Scientist: A tryptophan sits on a helix at the site we are considering, on an ABM domain-containing protein from Companilactobacillus. The binder is a nanobody, and numbering runs sequentially along each chain, not by an antibody scheme.

The target sequence is: MSTFAQYRSITGIYEPKNTFYSLTYLKLNADQAKLFEDKLFSTRSYSFNSNATAVLQKRESPREYLIIKTFPEVTQIKAWQKLLQEEIQQQIQGTTEEDFGFFSKAYSVID

The starting nanobody is: QVQLQESGGGLVQPGGSLRLSCAASGTTIKNSIMGWYRQAPGKERELVASINDNGNTFYAESVEGRFTISRDNVKNTLYLQMNSLKPEDTAMYYCRDYTYDSWGQGTQVTVSS

Predicted complex (target, then binder):
């Protein structure tokens, strides 16, 4: 049923549509994860949450996240992933490219 | 070919305001993913503000509440409204289009009493 059964949503609502989407995998250490989640839930922050459709947290490994953004067309997915990486690296010190996994794809309607 | 041209920089006193413009040609900026960067002498270039395909924005903490990014789809121009300027905002400011990885040549902002 759920494509992301290993994950739970911690922000946002992914509504099924005929769209394309980006999945960005992010694994953080404890200090980084705390800062990341603090920024996600801040009402005064326009961090990663303002740019994503949803953020999911892995149930068995709570410092692993999937960041989902949907697009009407595929052409901007790579650009958004690059911007997202730079935003995270600038706000969460100590992150590197190796902390990210990018999946620009192939998209499904999740109903 | 995508070309980006910044303008609107200058010398301003602390507390002042400037509006930077980035005129784009060779592409439409509607729904584009774009950003403003700055680089001060001796420092690394940093992302200041960005706007994504649906109009949502990001701001660096150092400029939050003072700067506003926007775009005018009719003029095909990206803007950065900069208020309450501080000396630490002194830098060369660049716009970027992420789809084509294109950069402008920059416009200098100097905040000095």

Colleague: Every structure and outcome here is a computed prediction, and nothing is measured in a lab. Each candidate makes a few replacements in the working design, meaning the best nanobody so far, and is compared with it.

Scientist: Take p.Ser32Thr in CDR1, p.Tyr59Asp in CDR2 and p.Asp101Trp in CDR3. The old residues only graze target Gln76, Tyr46 and Lys82, respectively. What happens?

Colleague: A predicted loss, so we keep the starting design. The candidate has no reliable placement on the target, and the faint original contacts don't explain why.

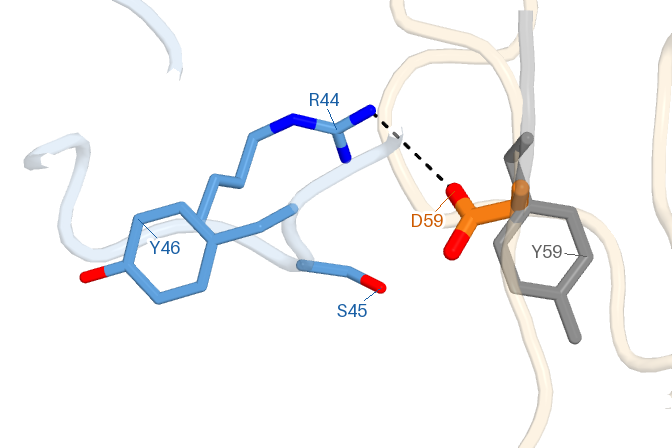
Binder p.Tyr59Asp is shown near target Arg44, Ser45 and Tyr46, with the old side chain gray, the new one orange and target residues blue. These views use one predicted model apiece and draw its polar contacts as dashes; the discussion ignores those that don't recur across predictions.

Scientist: What about p.Ser50Arg in CDR2 with p.Arg96His in CDR3? Binder Ser50 rests against target Leu83 and hydrogen-bonds to Glu87. Binder Arg96 forms a salt bridge with target Glu86, close to the like-charged Lys82.

Colleague: The predicted loss is large, and the arrangement of the complex is uncertain. Arginine may be too big for serine's space, while histidine, shorter and mostly neutral, would probably give up the salt bridge.

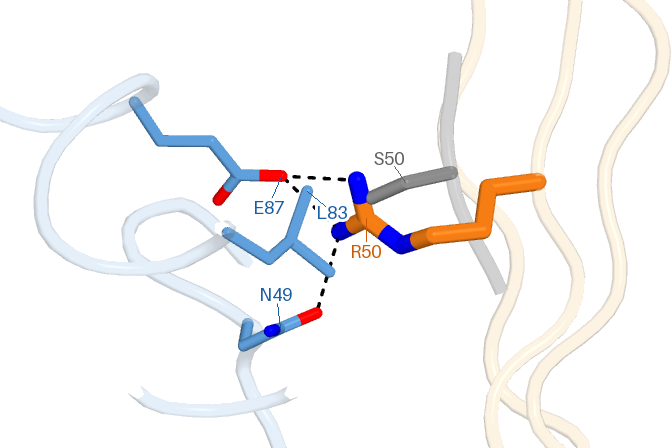
Binder p.Ser50Arg is shown with target Asn49, Leu83 and Glu87.

Scientist: Next come p.Tyr59Gly, p.Tyr98Leu and p.Asp101Ser. Binder Tyr98, in CDR3, lies against target Ala79, Lys82 and Leu83, while the other two are peripheral.

Colleague: The prediction is about level, and the working design stays. Leucine covers the same three target residues, and binder positions 59 and 101 make no lasting contact. That suggests a nonpolar side chain can serve this patch without an aromatic ring.

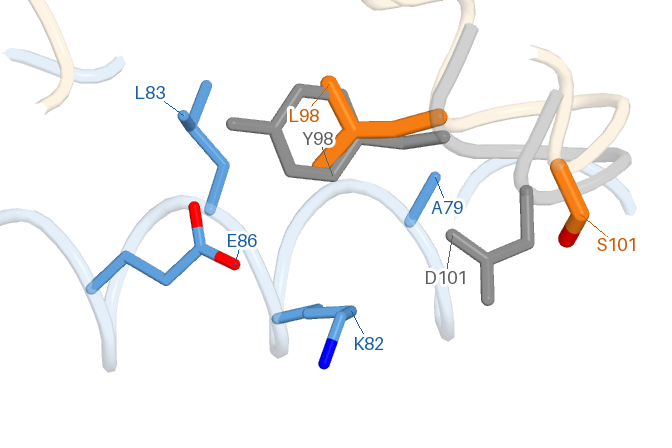
Binder p.Tyr98Leu and p.Asp101Ser appear beside target Ala79, Lys82, Leu83 and Glu86.

Scientist: And p.Ser50Arg, p.Asn54Phe and p.Tyr59Thr, all in CDR2? The serine meets target Leu83 and Glu87, the asparagine brushes Lys69, and the tyrosine brushes Tyr46.

Colleague: That brings a large predicted loss, with no dependable model of the complex. Both candidates with arginine at binder position 50 fare badly, which points to crowding, though that replacement never appears alone.

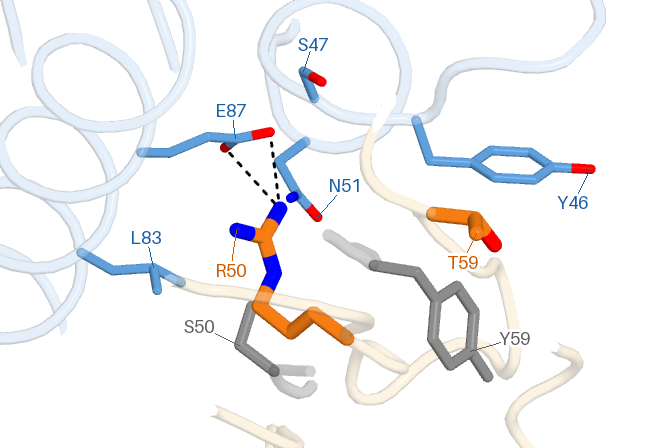
Binder p.Ser50Arg and p.Tyr59Thr are drawn with target Tyr46, Leu83 and Glu87.

Scientist: Binder Asp53, in CDR2, forms a salt bridge with target Lys69 and leans on Phe71. How does p.Asp53Tyr do, with p.Tyr59Ile at the margin by target Tyr46?

Colleague: It comes out as a predicted loss. The new tyrosine hydrogen-bonds to target Lys69 and the Thr70 backbone, and lies against Lys69, Phe71, Pro72 and Gln76. The isoleucine finds no stable partner. The broader contact may not repay the lost charge pairing.

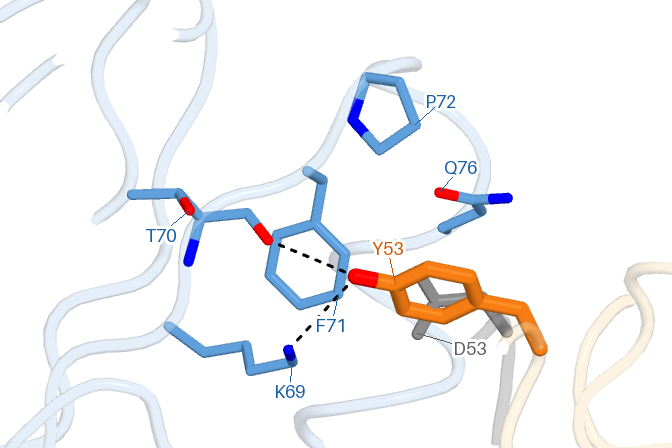
Binder p.Asp53Tyr is shown among target Lys69, Thr70, Phe71, Pro72 and Gln76.

Scientist: Suppose we pair p.Asp53Leu, at that same salt bridge, with p.Phe58Tyr. Binder Phe58, also in CDR2, sits against target Glu87 and Gln91.

Colleague: The pair gives a predicted loss, and its contacts can't be trusted. Leucine cannot pair with lysine's charge, and tyrosine adds a hydroxyl that needs room and a partner. Either could contribute.

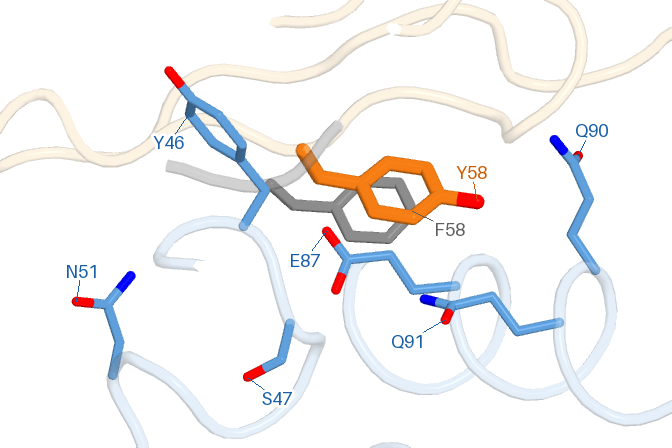
Binder p.Phe58Tyr appears with target Tyr46, Glu87, Gln90 and Gln91.

Scientist: Now p.Ile33Leu, p.Asn56His and p.Phe58Asn. Binder Ile33, in CDR1, nestles among target Gln76, Ala79, Leu83 and that tryptophan, Trp80. Binder Asn56, in CDR2, hydrogen-bonds to the backbone of the target's Ser50, and the phenylalanine meets target Glu87 and Gln91.

Colleague: A large loss is predicted, with no convincing placement. Leucine branches differently from isoleucine and may fit the helix poorly, while asparagine lacks phenylalanine's broad face. I can't separate those effects from the histidine's.

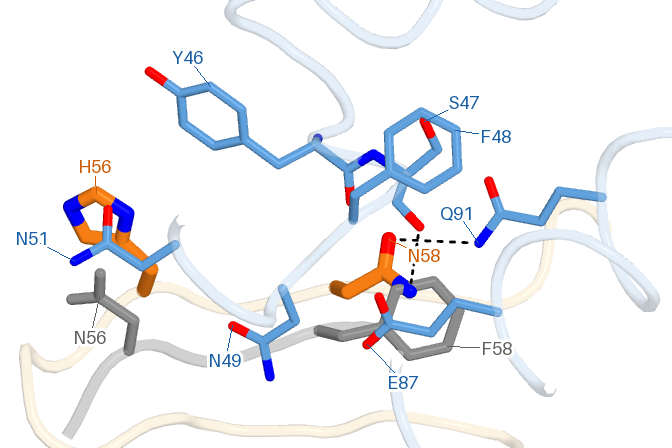
Binder p.Phe58Asn and p.Asn56His are shown near target Tyr46, Asn51, Glu87 and Gln91.

Scientist: What of p.Phe58Leu with p.Tyr98Asp? The first ring covers target Glu87 and Gln91, the second Ala79, Lys82 and Leu83.

Colleague: Again a large predicted loss, and the binding geometry is unresolved. Since leucine seems tolerated at binder position 98, aspartate's charge beside nonpolar target residues is a plausible cost. Removing the phenylalanine ring may add to it.

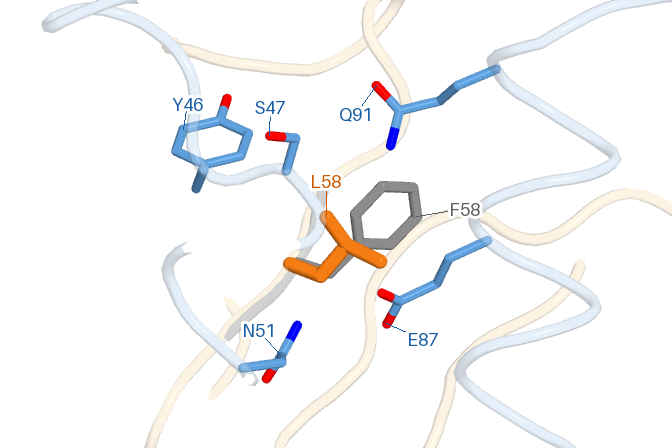
Binder p.Phe58Leu is overlaid on the earlier design's pose, near target Tyr46, Glu87 and Gln91.

Scientist: Consider p.Asn56Gly and p.Thr99Leu. The asparagine bonds to the backbone of target Ser50, and the threonine, in CDR3, skims target Thr75, Gln76 and Ala79.

Colleague: This is a predicted gain, and both replacements enter the working design. Glycine just reaches target Asn51, and leucine's contacts stay light, now including Lys82. Elsewhere, binder Ile33 gains a backbone hydrogen bond to target Gln76, binder Asp53 settles against that glutamine, and binder Glu61 forms a salt bridge with target Arg44. Glycine's flexibility may let the nanobody seat better, though leucine could share the credit.

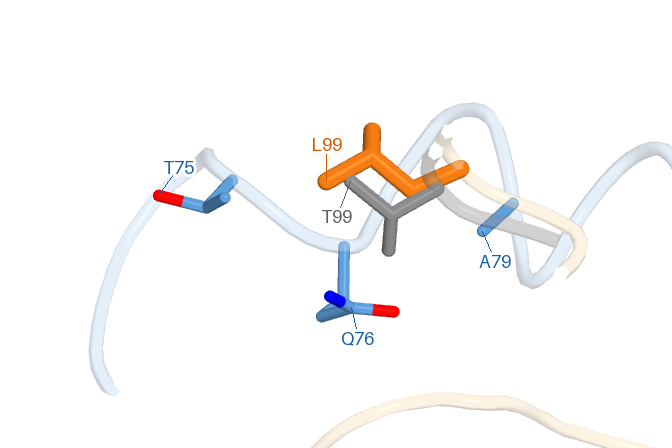
Binder p.Thr99Leu is drawn beside target Thr75, Gln76 and Ala79.

Scientist: From there, how about p.Ser32Asn and p.Asp53Glu? The serine grazes target Gln76, while the aspartate pairs with Lys69 and contacts Phe71 and Gln76.

Colleague: They produce a predicted loss. Both new residues keep the old partners, but binder Ile33 loses its hold on target Gln76, and binder Phe58 comes away from target Tyr46. The cost may lie in those indirect shifts.

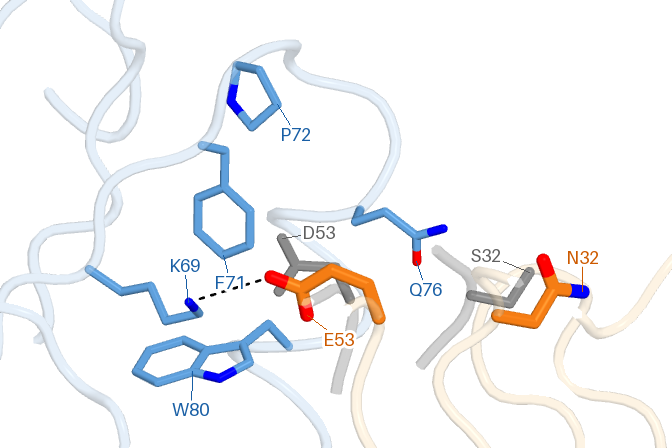
Binder p.Asp53Glu and p.Ser32Asn appear with target Lys69, Phe71, Gln76 and Trp80.

Scientist: And p.Ser50Met with p.Gly56Trp? The serine contacts target Leu83 and Glu87, and the glycine is barely within reach of Asn51.

Colleague: The result is a large predicted loss, without a trustworthy complex. Two small residues become bulky together, so CDR2 may simply run out of room.

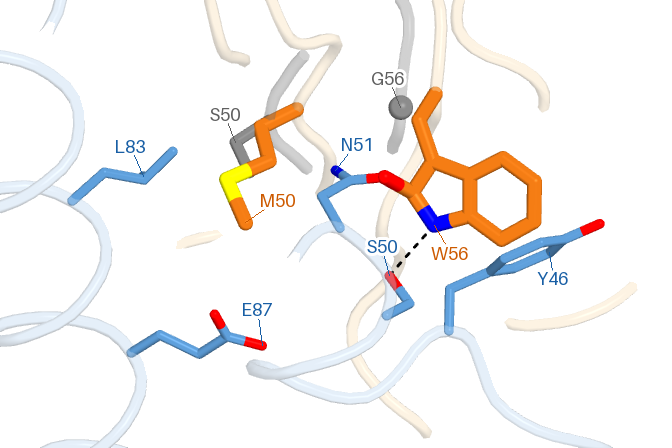
Binder p.Gly56Trp and p.Ser50Met are shown with target Ser50, Asn51, Leu83 and Glu87.

Scientist: Another candidate has p.Asn31Thr, p.Asn52Leu and p.Asp53Glu. Binder Asn31, in CDR1, now only brushes target Gln76. Binder Asn52, in CDR2, hydrogen-bonds to target Asn51, and the aspartate meets target Lys69, Phe71 and Gln76.

Colleague: Together they give a predicted gain, and all three join the working design. Leucine lies against target Asn51 and Trp80, glutamate keeps aspartate's contacts, and threonine stays marginal. Binder Ser50 loses its bond to target Glu87, and binder Phe58 leaves target Gln91. Covering the tryptophan with a nonpolar side chain is a likely benefit, but no candidate isolates it.

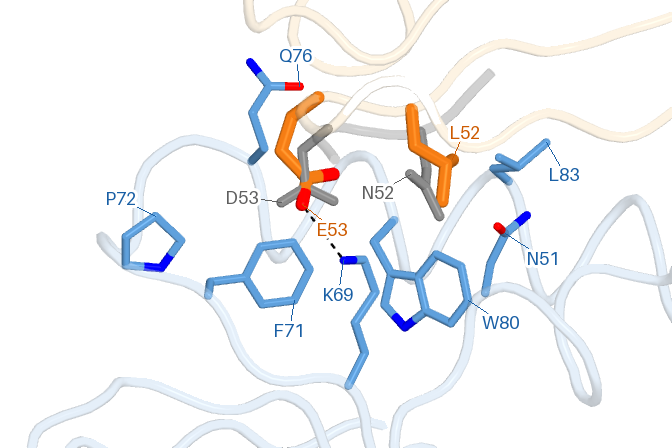
Binder p.Asp53Glu and p.Asn52Leu are drawn with target Asn51, Lys69, Phe71 and Trp80.

Scientist: Then p.Leu52Tyr, p.Glu53Met and p.Leu99Gln? In that order, the old residues cover target Asn51 and Trp80, pair with Lys69, and skim Thr75, Gln76 and Ala79.

Colleague: A large predicted loss follows. Tyrosine adds contact with target Leu83 and a hydrogen bond to Glu87, and glutamine bonds to the Thr75 backbone. Methionine stays against target Phe71 and Gln76 but has no salt bridge. Backbone hydrogen bonds also vanish from binder Ile33 to target Gln76 and from binder Thr57 to target Asn51. Those sacrifices probably outweigh the additions.

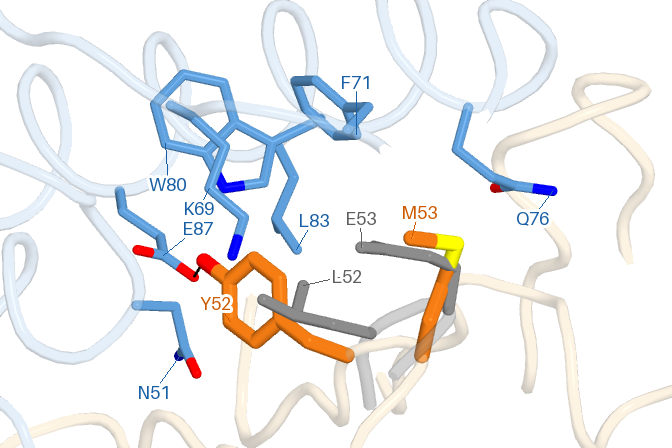
Binder p.Leu52Tyr and p.Glu53Met appear among target Asn51, Lys69, Phe71, Trp80 and Glu87.

Scientist: What if p.Leu52Tyr comes with p.Phe58Thr and p.Arg96Asn? The leucine covers target Asn51 and Trp80, the phenylalanine now rests on Tyr46 and Glu87, and the arginine pairs with Glu86.

Colleague: Here too the predicted loss is large. Tyrosine and threonine both hydrogen-bond to target Glu87, but asparagine leaves Glu86 without its salt bridge, and binder Thr57 again loses its backbone bond. The missing charge pair may matter, and tyrosine's bulk may displace CDR2 in both candidates.

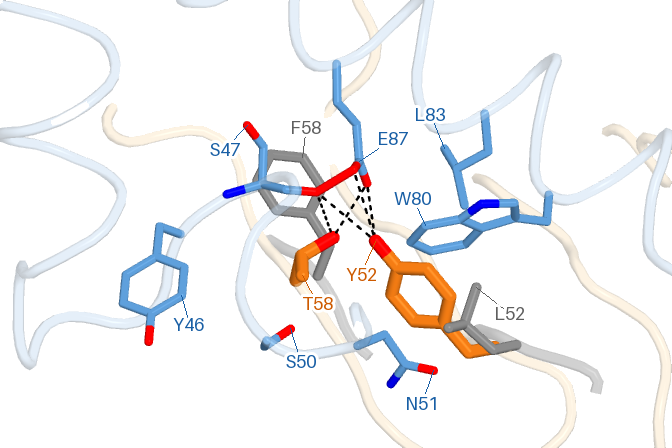
Binder p.Leu52Tyr and p.Phe58Thr are shown near target Tyr46, Asn51, Trp80 and Glu87.

Scientist: How do p.Ile33Val, p.Thr57Ile and p.Phe58Asn fare? The isoleucine sits on the helix around target Trp80, the CDR2 threonine's backbone bonds to target Asn51, and the ring meets Tyr46 and Glu87.

Colleague: They amount to a predicted loss. The shorter valine no longer reaches target Trp80, and binder position 57 loses its bond. Asparagine stays against target Tyr46 and hydrogen-bonds to the target's Ser50 and Glu87. New polar contacts apparently don't compensate, perhaps because those groups already bond well to water.

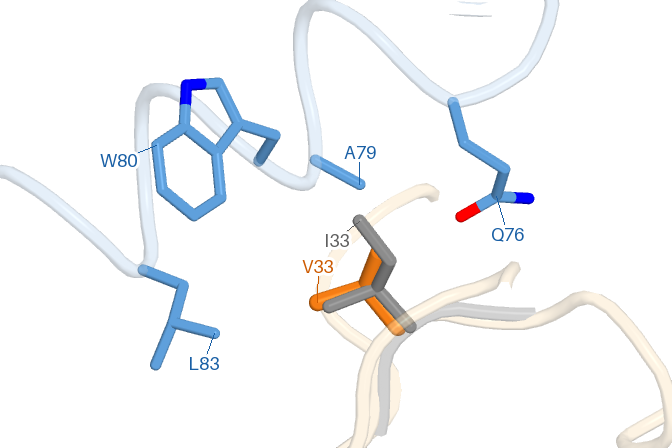
Binder p.Ile33Val is drawn with target Gln76, Ala79, Trp80 and Leu83.

Scientist: Take p.Ser32Ala, p.Ser50Pro and p.Leu99Pro. Binder Ser50 rests on target Leu83, and the other two make glancing contact around target Gln76.

Colleague: The prediction is a loss. Alanine stays peripheral, binder Pro50 keeps target Leu83, and binder Pro99 meets target Ala79. Binder Phe58 gains contacts, but binder Ile33 parts from target Leu83 and framework Leu47 from target Glu87. The rigid prolines may reshape the binding surface.

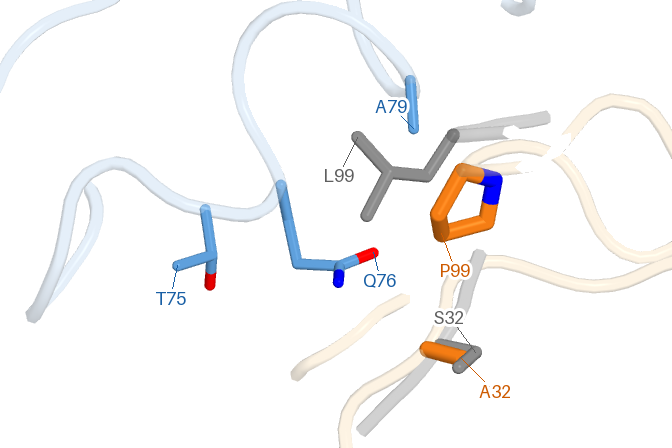
Binder p.Leu99Pro and p.Ser32Ala appear beside target Thr75, Gln76 and Ala79.

Scientist: What about p.Ser32Pro and p.Asp101Ser, where the old residues just brush target Gln76 and Lys82?

Colleague: That is also a predicted loss. Both contacts remain faint. Binder Thr31 gains a backbone bond to target Gln76, while binder Thr57 loses its own to target Asn51. The same serine replacement appears in the level candidate, so I suspect proline, though the local contacts explain little.

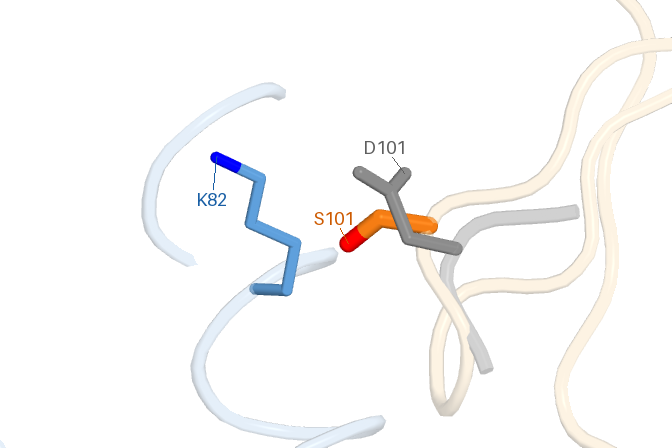
Binder p.Asp101Ser is shown with target Lys82.

Scientist: And p.Ser32Phe with p.Glu53Asp? The serine grazes target Gln76, and the glutamate pairs with Lys69 while lying against Phe71 and Gln76.

Colleague: A loss is predicted. Phenylalanine presses on target Gln76, and aspartate keeps the salt bridge but no longer rests on that glutamine. Binder Ile33 and Thr57 lose their backbone bonds. The ring may disturb CDR1, or the shorter acid may suit this background less well.

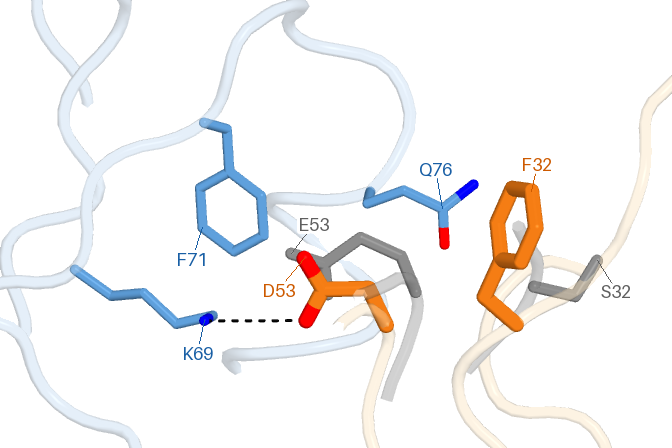
Binder p.Glu53Asp and p.Ser32Phe are drawn with target Lys69, Phe71 and Gln76.

Scientist: Which design comes out best overall?

Colleague: The working design carrying p.Asn31Thr, p.Asn52Leu, p.Asp53Glu, p.Asn56Gly and p.Thr99Leu. It shows a large predicted gain over the start, and its interface is modelled with confidence.

Its sequence is: QVQLQESGGGLVQPGGSLRLSCAASGTTIKTSIMGWYRQAPGKERELVASILENGGTFYAESVEGRFTISRDNVKNTLYLQMNSLKPEDTAMYYCRDYLYDSWGQGTQVTVSS

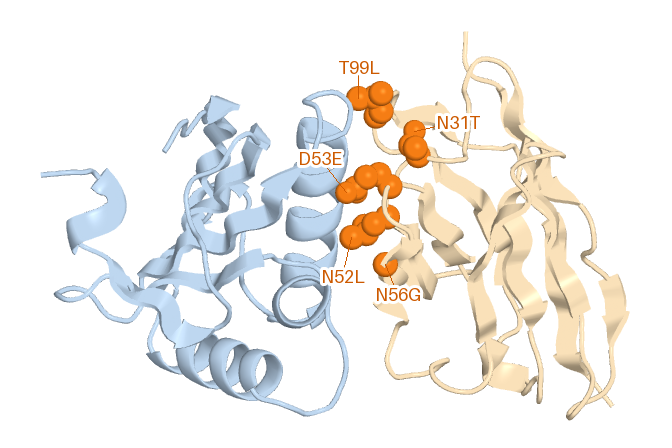
The whole final complex is shown with the target pale blue, the binder pale orange and side chains that differ from the start as orange spheres.

Scientist: So what does this target want from a binder?

Colleague: The predictions favor nonpolar cover over target Ala79, Trp80 and Leu83, supplied by binder Ile33, Leu52 and Tyr98, with leucine apparently acceptable at 98. Beside that patch, they favor keeping binder Phe58 against target Tyr46 and Glu87.

They also favor complementary charges: an acid at binder position 53 for target Lys69, binder Arg96 for target Glu86, and framework Glu61 and Glu64 for target Arg44. Framework Tyr37 and the backbone of Leu47 hydrogen-bond to target Glu86 and Gln90, respectively, although no candidate varies the framework.

On the binder, they favor keeping Ser32, small residues at 50 and 56, and the backbone hydrogen bonds of Ile33 and Thr57. They argue against prolines in these loops, tyrosine at 52, aspartate at 98, and trading a salt bridge for extra contacts. Because the replacements always come in groups, each single-position preference remains an inference.